# Editing a minibinder against a DUF1311 domain-containing protein

The target is a DUF1311 domain-containing protein.

Target sequence: MRAYILTIALALSTSSSFAVSTCDSMPTKNQRMDCWSNLIGDYQREAEEYAFAVQESKKVPANVKHAVEEKHQAISNDANARCRKDELGYPENTCYIQQIQMFKDFTYKQTSKFGVPDKRLN

Starting binder sequence: SAEEHFKELERMKEEQAAKLTPKEREEFLKEFDEMLKEARESVKAAEGNPKLQRILFFIYRIKAKQLVPKAMIQRRFDAEDQ

Structure prediction before any mutation:
């Protein structure tokens, strides 16, 4: 009797978050540069859109609007305080994106009870 | 106010421009100034409509913020090649 050990490891696939980090696997320098520029630009736009939705809401209290705006303005300082820096002194791209996502998480926690649409994944 | 919003956009331009080499700065300023010219014309065309002007400033703040990381990423890749 032959022992046949066929380990079928059904490892569930990684999340789409690895697709976000694939900019560095692009074949040309210009493609990698454009990928990172577009990706960071998209996260910047999403943060602006969430902040705008909060400020335009008639249901969000003024003190909550102020807290969201303060957190929004703090993203750059938070990245500088928390992120590893590259050779030019800029926060690493993935960490900077993470600070933007933390702003979105904060905004959700502060404003969802007032009916502001959840914009964390857009 | 409209002028306060344009002062904010100009401050963003100056802050980023100060971080760039002269060659990078020239290209960045050209792109940013073209965007600012469009913003001033669009906001002026929306004179008397403060709701539309608020939406236009929201749009142009997004465009401005997208130009800033573009310039920083370009500089990082240029440095990597050297």
């Amino acid at each position: 009797m032959r022992a046949y050990i066929l380990t079928i490891a059904l490892a569930l696939s990684t999340s789409s978050s690895f697709a976000v980090s694939t900019c560095d696997s692009m074949p040309t320098k210009n493609q990698r540069m454009d990928c990172w520029s577009n990706l960071i630009g998209d996260y910047q736009r999403e943060a602006e859109e969430y902040a705008f939705a909060v400020q335009e809401s008639k249901k969000v209290p003024a003190n909550v609007k102020h807290a969201v705006e303060e957190k929004h303005q703090a993203i750059s300082n938070d990245a500088n305080a928390r992120c590893r820096k590259d050779e030019l002194g800029y926060p690493e791209n993935t960490c900077y994106i993470q600070q933007i996502q933390m702003f979105k998480d904060f905004t959700y926690k502060q404003t969802s009870k007032f009916g502001v649409p959840d914009k964390r994944l857009n | 106010s409209a002028e306060e919003h344009f002062k904010e956009l100009e401050r963003m331009k100056e802050e980023q421009a100060a971080k760039l080499t002269p060659k990078e700065r020239e290209e960045f300023l050209k792109e940013f100034d073209e965007m600012l010219k469009e913003a001033r014309e669009s906001v002026k065309a929306a004179e008397g409509n403060p709701k539309l002007q608020r939406i236009l400033f929201f749009i142009y703040r997004i465009k401005a913020k997208q130009l800033v990381p573009k310039a920083m990423i370009q500089r990082r890749f240029d440095a990597e090649d050297q």

Every structure and outcome described here is a computed prediction, and none comes from measurement.

1. The first variant makes the edits R76Y and F77W in helix 3 of the starting binder, our initial parent sequence. R76 forms a salt bridge with target D86 and hydrogen bonds to target N93 and the P91 backbone, while F77 rests against target K29, R32, M33 and W36. The pair is predicted to be very harmful, and the variant cannot be placed reliably on the target. Tyrosine lacks arginine's charge and tryptophan may be too bulky, so either could be responsible.

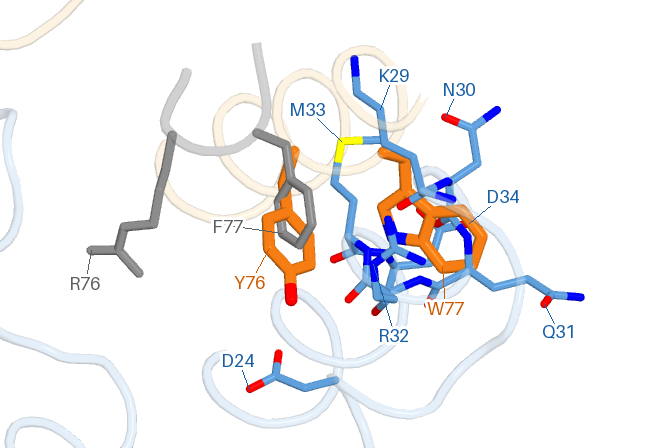
R76Y and F77W overlaid on the parent's pose near target K29, R32 and M33, with old side chains gray, new ones orange and target residues blue. These views use one predicted model apiece and draw its polar contacts as dashes; the description keeps to bonds found in a majority of the models.

2. F58Y and Q66E also lie in helix 3. F58 touches target E48, E49 and F52, and Q66 hydrogen bonds to the backbone of target G41. Together they are predicted to be strongly harmful. No dependable complex emerges, though an added negative charge plausibly suits this acidic stretch of the target poorly.

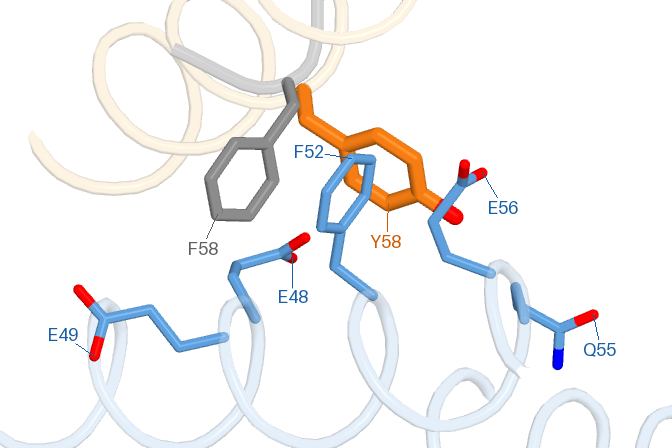
F58Y overlaid on the parent's pose beside target E48, E49 and F52.

3. Next come R61Q and D78Q, at helix 3 residues that form salt bridges with target E48 and K29, respectively. This variant is predicted to be harmful, and its placement is uncertain. Glutamine can hydrogen bond but carries no charge, so lost ion pairing is a possible cause.

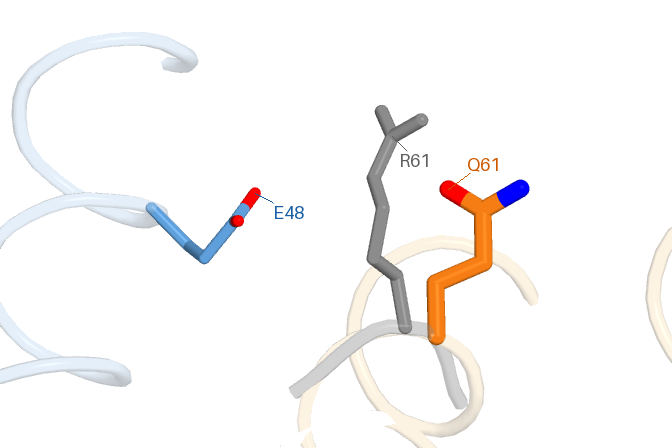
R61Q beside target E48.

4. Q74E changes a helix 3 residue lying against target M33, and D81E lengthens a residue in the final loop that pairs with target K29. The prediction is that they are harmful. Without a trustworthy bound structure, the contacts offer no explanation.

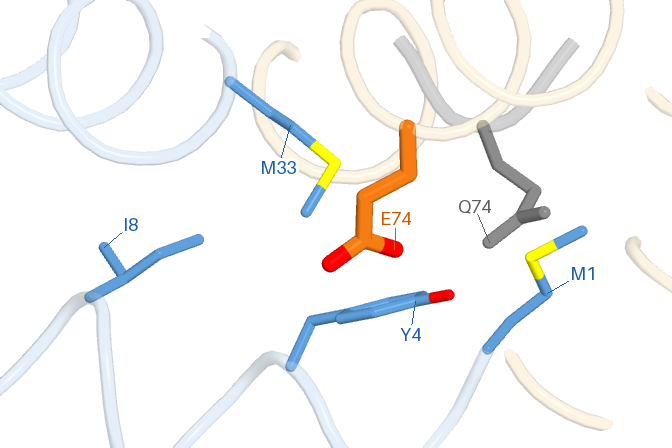
Q74E with target M1, Y4, I8 and M33.

5. F58K is combined with R61Q. Both old residues touch target E48, and F58 also meets target E49 and F52. The combination is predicted to be very harmful, leaving no convincing binding geometry. Lysine might seem suited to the glutamates, but it probably replaces the ring's nonpolar surface poorly, and glutamine cannot keep R61's salt bridge.

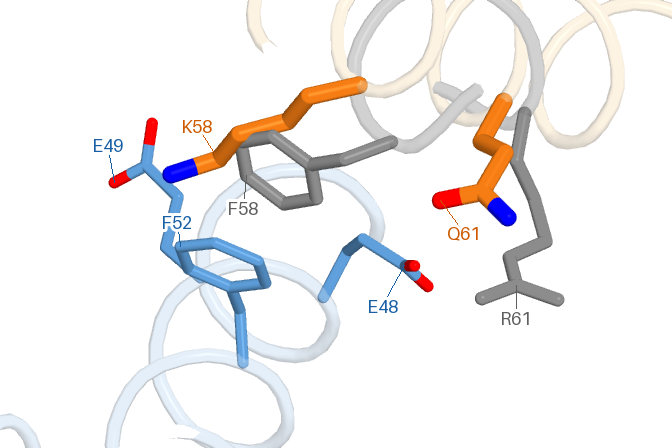
F58K and R61Q facing target E48, E49 and F52.

6. This variant carries D33E and D78N. Binder D33, in helix 2, makes no consistent target contact, whereas D78 pairs with target K29. The edits are predicted to be very helpful, and the variant becomes the parent sequence. N78 only grazes target K29, while at target Y90 binder K19 gains a contact and binder R75 loses a hydrogen bond. These shifts do not explain so large a gain, and neither edit can be credited alone.

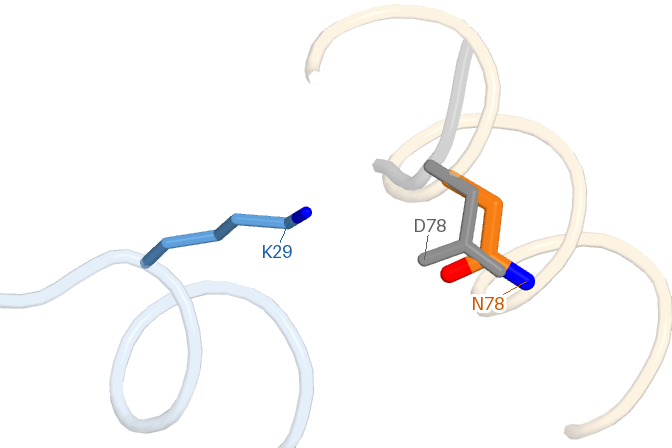
D78N next to target K29.

7. K65Q and Q74Y both alter helix 3. K65 lies along target Q44, forms a salt bridge with target E48 and hydrogen bonds to target H72; Q74 touches target M33. The result is predicted to be severely harmful, with no reliable complex to inspect. Removing the positive charge opposite E48 is a plausible cause, although the tyrosine may contribute.

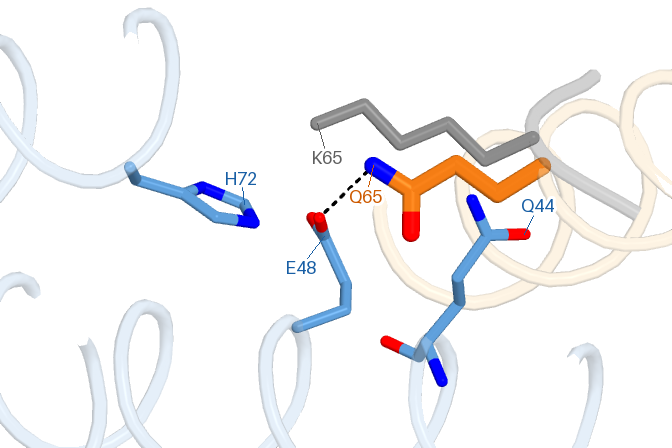
K65Q among target Q44, E48 and H72.

8. In helix 1, Q16E and K19E change residues near target Y90, which Q16 brushes and K19 leans against. They are predicted to be very harmful. E16 has no persistent contact and E19 hardly reaches the ring, while small shifts occur along helix 3. The added negative charge may be unwelcome near a target loop that carries D86 and E92.

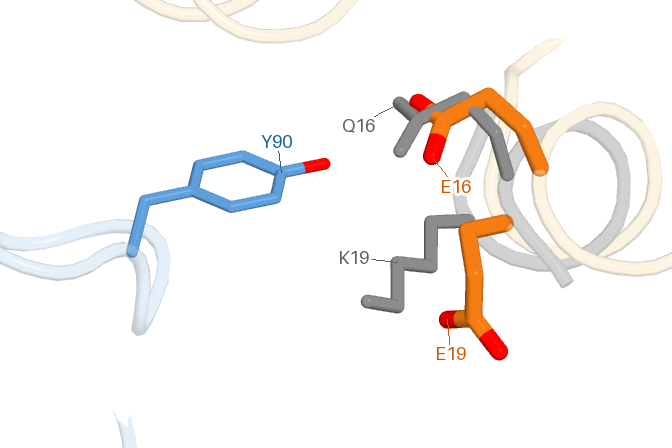
Q16E and K19E near target Y90.

9. R76G and D81L replace the arginine that bonds to target D86, P91 and N93 and the aspartate paired with target K29. This pair is predicted to be highly harmful, and the binder's position becomes uncertain. Neither new residue can form a salt bridge, and glycine may also loosen the helix.

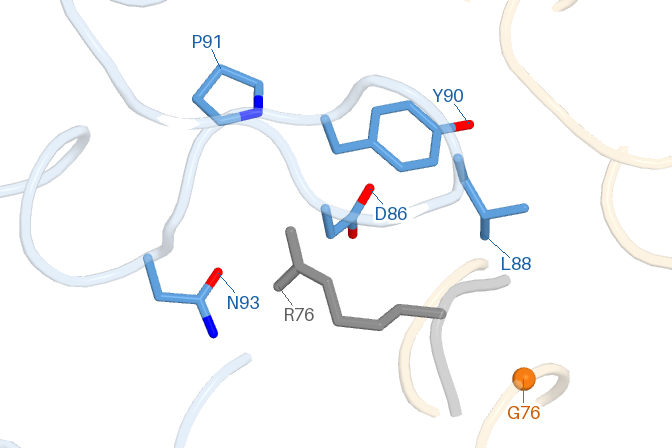
R76G overlaid on the parent's pose with target D86, L88, Y90, P91 and N93.

10. Q53E and P69I fall in helix 3, where Q53 has no lasting target contact and P69 touches target I40. The variant is predicted to be helpful and takes over as the parent sequence. E53 stays out of the interface, I69 reaches both I40 and Q44 of the target, and binder R76 and N78 gain hydrogen bonds as binder I73 and F77 give up some contact. Isoleucine plausibly offers more nonpolar surface and a more regular helix than proline, though its effect is not isolated.

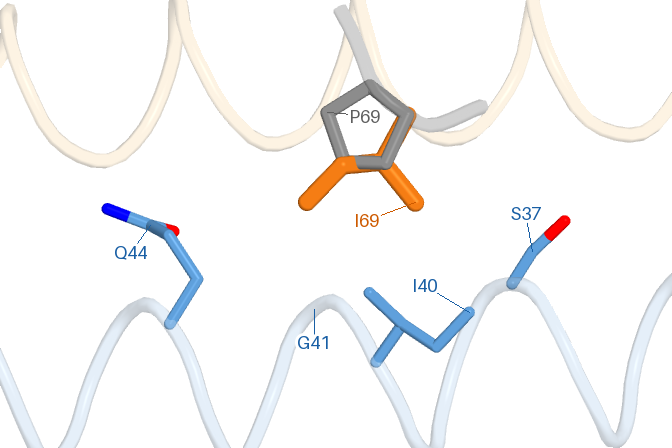
P69I with target S37, I40, G41 and Q44.

11. F58Y now comes with K65T. F58 contacts target E48, E49 and F52, while K65 touches target Q44 and pairs with E48. These edits are predicted to be very harmful. Y58 retains only F52 and T65 only Q44, so the weakened hold on the target's glutamates is a likely reason.

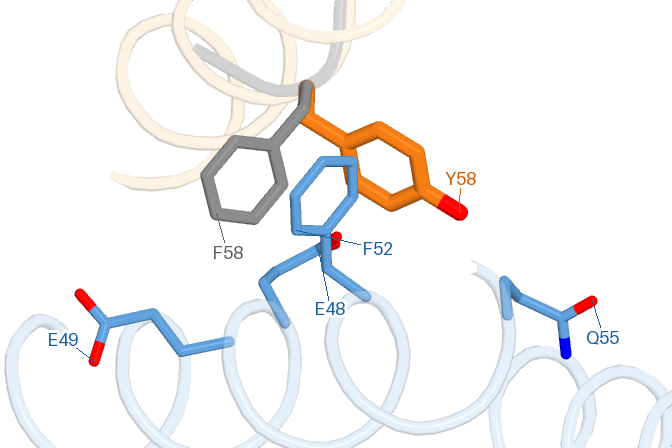
F58Y with target E48, E49, F52 and Q55.

12. I62M and K70N edit helix 3 residues that respectively sit against target R45 and E48 and skim target S37. They are predicted to be harmless but bring no gain, so the parent sequence stays. Both new residues keep the old contacts, and binder Q66 moves its hydrogen bond from the backbone of target G41 to that of S37. Methionine seems an adequate nonpolar substitute for isoleucine.

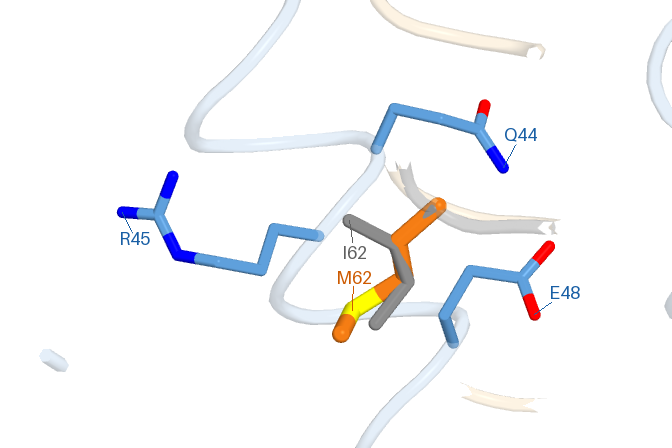
I62M beside target Q44, R45 and E48.

13. Here F58Y accompanies I69V. F58 faces target E48, E49 and F52, and I69 spans target I40 and Q44. The predicted effect is harmful. Y58 keeps the same neighbours, but V69 trades Q44 for target S37, and binder K65 and Q66 lose contacts. The shorter valine may fill its site less well, or the tyrosine hydroxyl may be costly to bury.

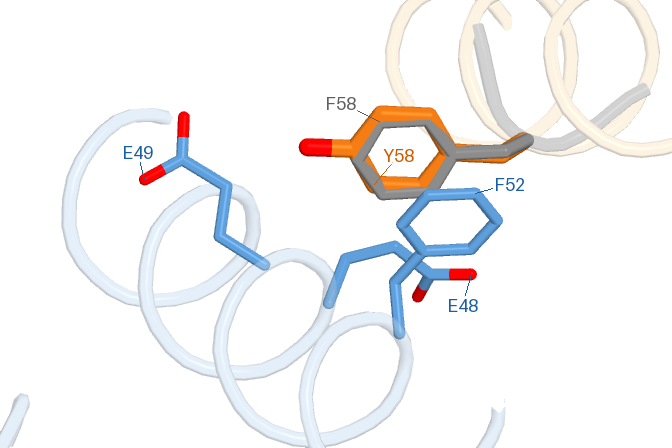
F58Y facing target E48, E49 and F52.

14. I62Q and Q74Y replace the isoleucine against target R45 and E48 and the glutamine against target M33. The variant is predicted to be strongly harmful. Y74 still meets M33, but Q62 loses E48, and binder N78 loses its hydrogen bond to target K29. Position 62 may need a nonpolar side chain to cover the carbon stems of its charged neighbours.

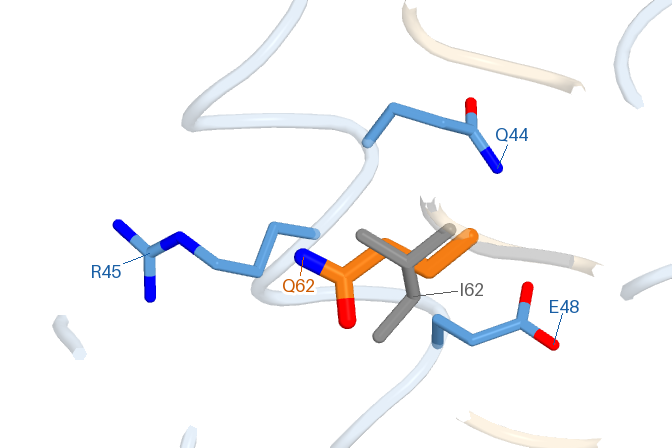
I62Q beside target Q44, R45 and E48.

15. F58M and R76K act toward opposite ends of helix 3. F58 touches target E48, E49 and F52; R76 bonds to target D86, N93 and the backbone of Y90 and P91. The pair is predicted to be helpful and is carried into the parent sequence. M58 keeps E49 and F52, and binder I55 joins it on F52. K76 preserves the bonds to D86, P91 and N93 and now lies against Y90. Flexible methionine may let I55 approach while lysine conserves the charge, but their contributions cannot be separated.

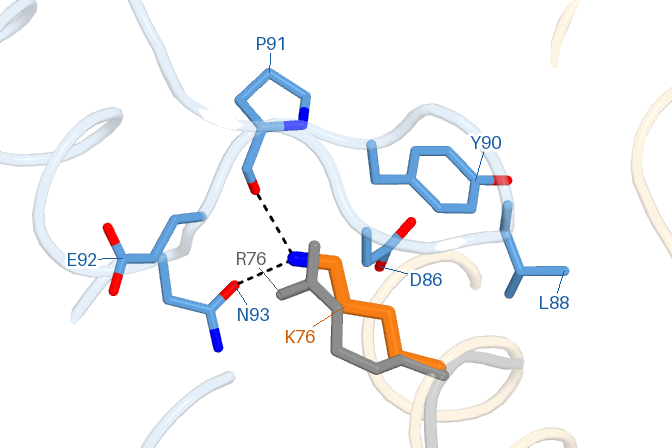
R76K among target D86, L88, Y90, P91, E92 and N93.

16. F77D and D81Q change the ring nestled among target K29, R32, M33 and W36 and the aspartate paired with K29. They are predicted to be very harmful. D77 loses R32 and W36, and Q81 makes only glancing contact with K29. A small charged residue probably cannot fill the ring's largely nonpolar site, and the missing salt bridge may add to the cost.

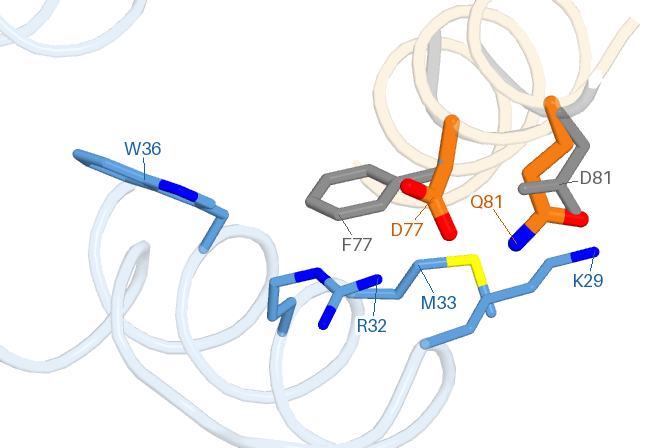
F77D and D81Q with target K29, R32, M33 and W36.

17. Q16I is paired with I62Q. Q16 lightly touches target Y90, and I62 rests on target R45 and E48. This combination is predicted to be harmful. Although I16 settles against Y90 and binder R61 gains a salt bridge to target E69, Q62 again loses E48 and binder Q66 leaves target G41. The repeat strengthens the inference that glutamine suits position 62 poorly.

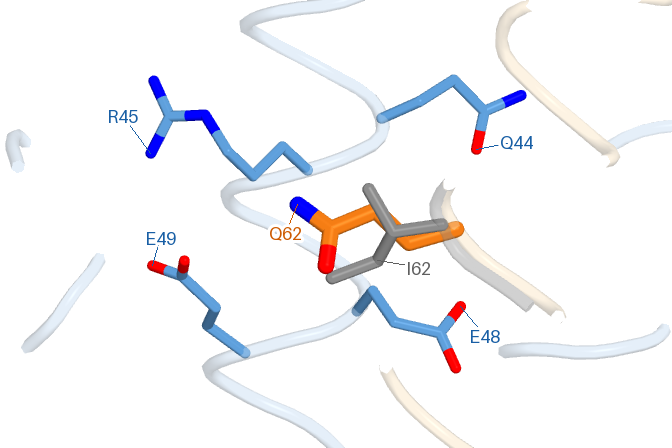
I62Q with target Q44, R45, E48 and E49.

18. M58Y and N78Y replace the methionine on target E49 and F52 and the asparagine at the edge of target K29. The two tyrosines are predicted to be harmful. Y58 adds target E48 and Y78 only skims target K29 and M33, while binder I55 leaves F52 and binder D81 sits less closely against K29. Every variant with Y58 has done worse, which suggests an unfavorable hydroxyl, though another edit was always present.

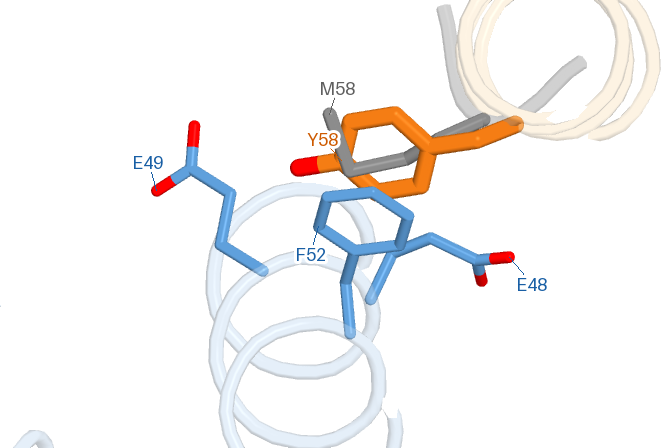
M58Y facing target E48, E49 and F52.

19. M58L and Q74K alter the residue on target E49 and F52 and the one on target M33. The variant is predicted to be harmless, about level with the parent sequence, which is retained. L58 touches target E48 and F52, K74 keeps M33, and binder I55 loses F52. Leucine appears to serve much as methionine does, and the I55 contact looks dispensable.

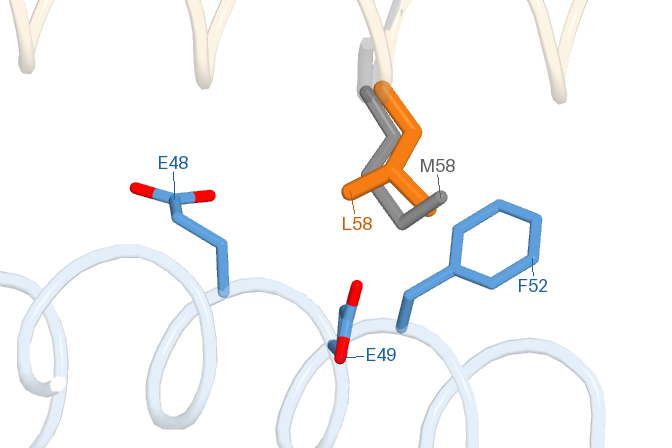
M58L facing target E48, E49 and F52.

The best design overall is variant 15, which carries D33E, Q53E, F58M, P69I, R76K and D78N. It is predicted to be far better than the start, and its interface is modelled with confidence.

Final binder sequence: SAEEHFKELERMKEEQAAKLTPKEREEFLKEFEEMLKEARESVKAAEGNPKLERILFMIYRIKAKQLVIKAMIQRKFNAEDQ

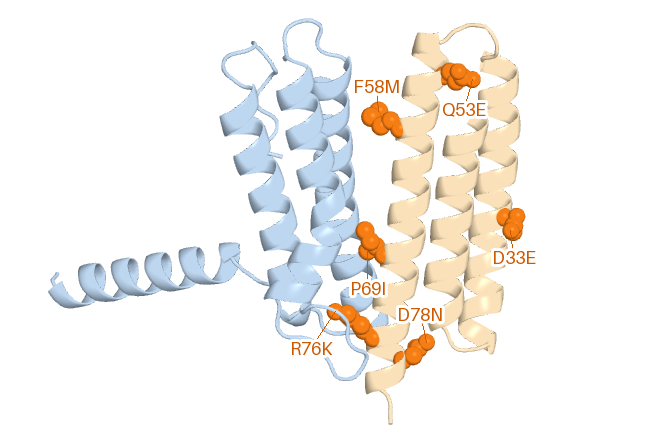
The final complex, with the target pale blue, the binder pale orange and side chains that differ from the start as orange spheres.

The predictions favor a binder that engages this target mainly through helix 3. Because the edits came in pairs, preferences at single positions remain inferences. Nonpolar side chains are favored at several binder sites: methionine or leucine at 58 against target F52, isoleucine or methionine at 62 against target R45 and E48, isoleucine at 69 against target I40 and Q44, and phenylalanine at 77 against target M33 and W36.

Around these sites, the predictions favor complementary charges. Binder R61 and K65 pair with target E48, lysine or arginine at binder position 76 pairs with target D86, and binder D81 pairs with target K29, while the salt bridge from binder position 78 can be spared. From helix 1, binder K19 adds contact with target Y90.

The binder changes to avoid, on these predictions, are tyrosine or lysine at 58, glutamine at 62, aspartate or tryptophan at 77, glutamate at 16, 19, 66 or 74, replacement of D81, and loss of the positive charge at 61, 65 or 76.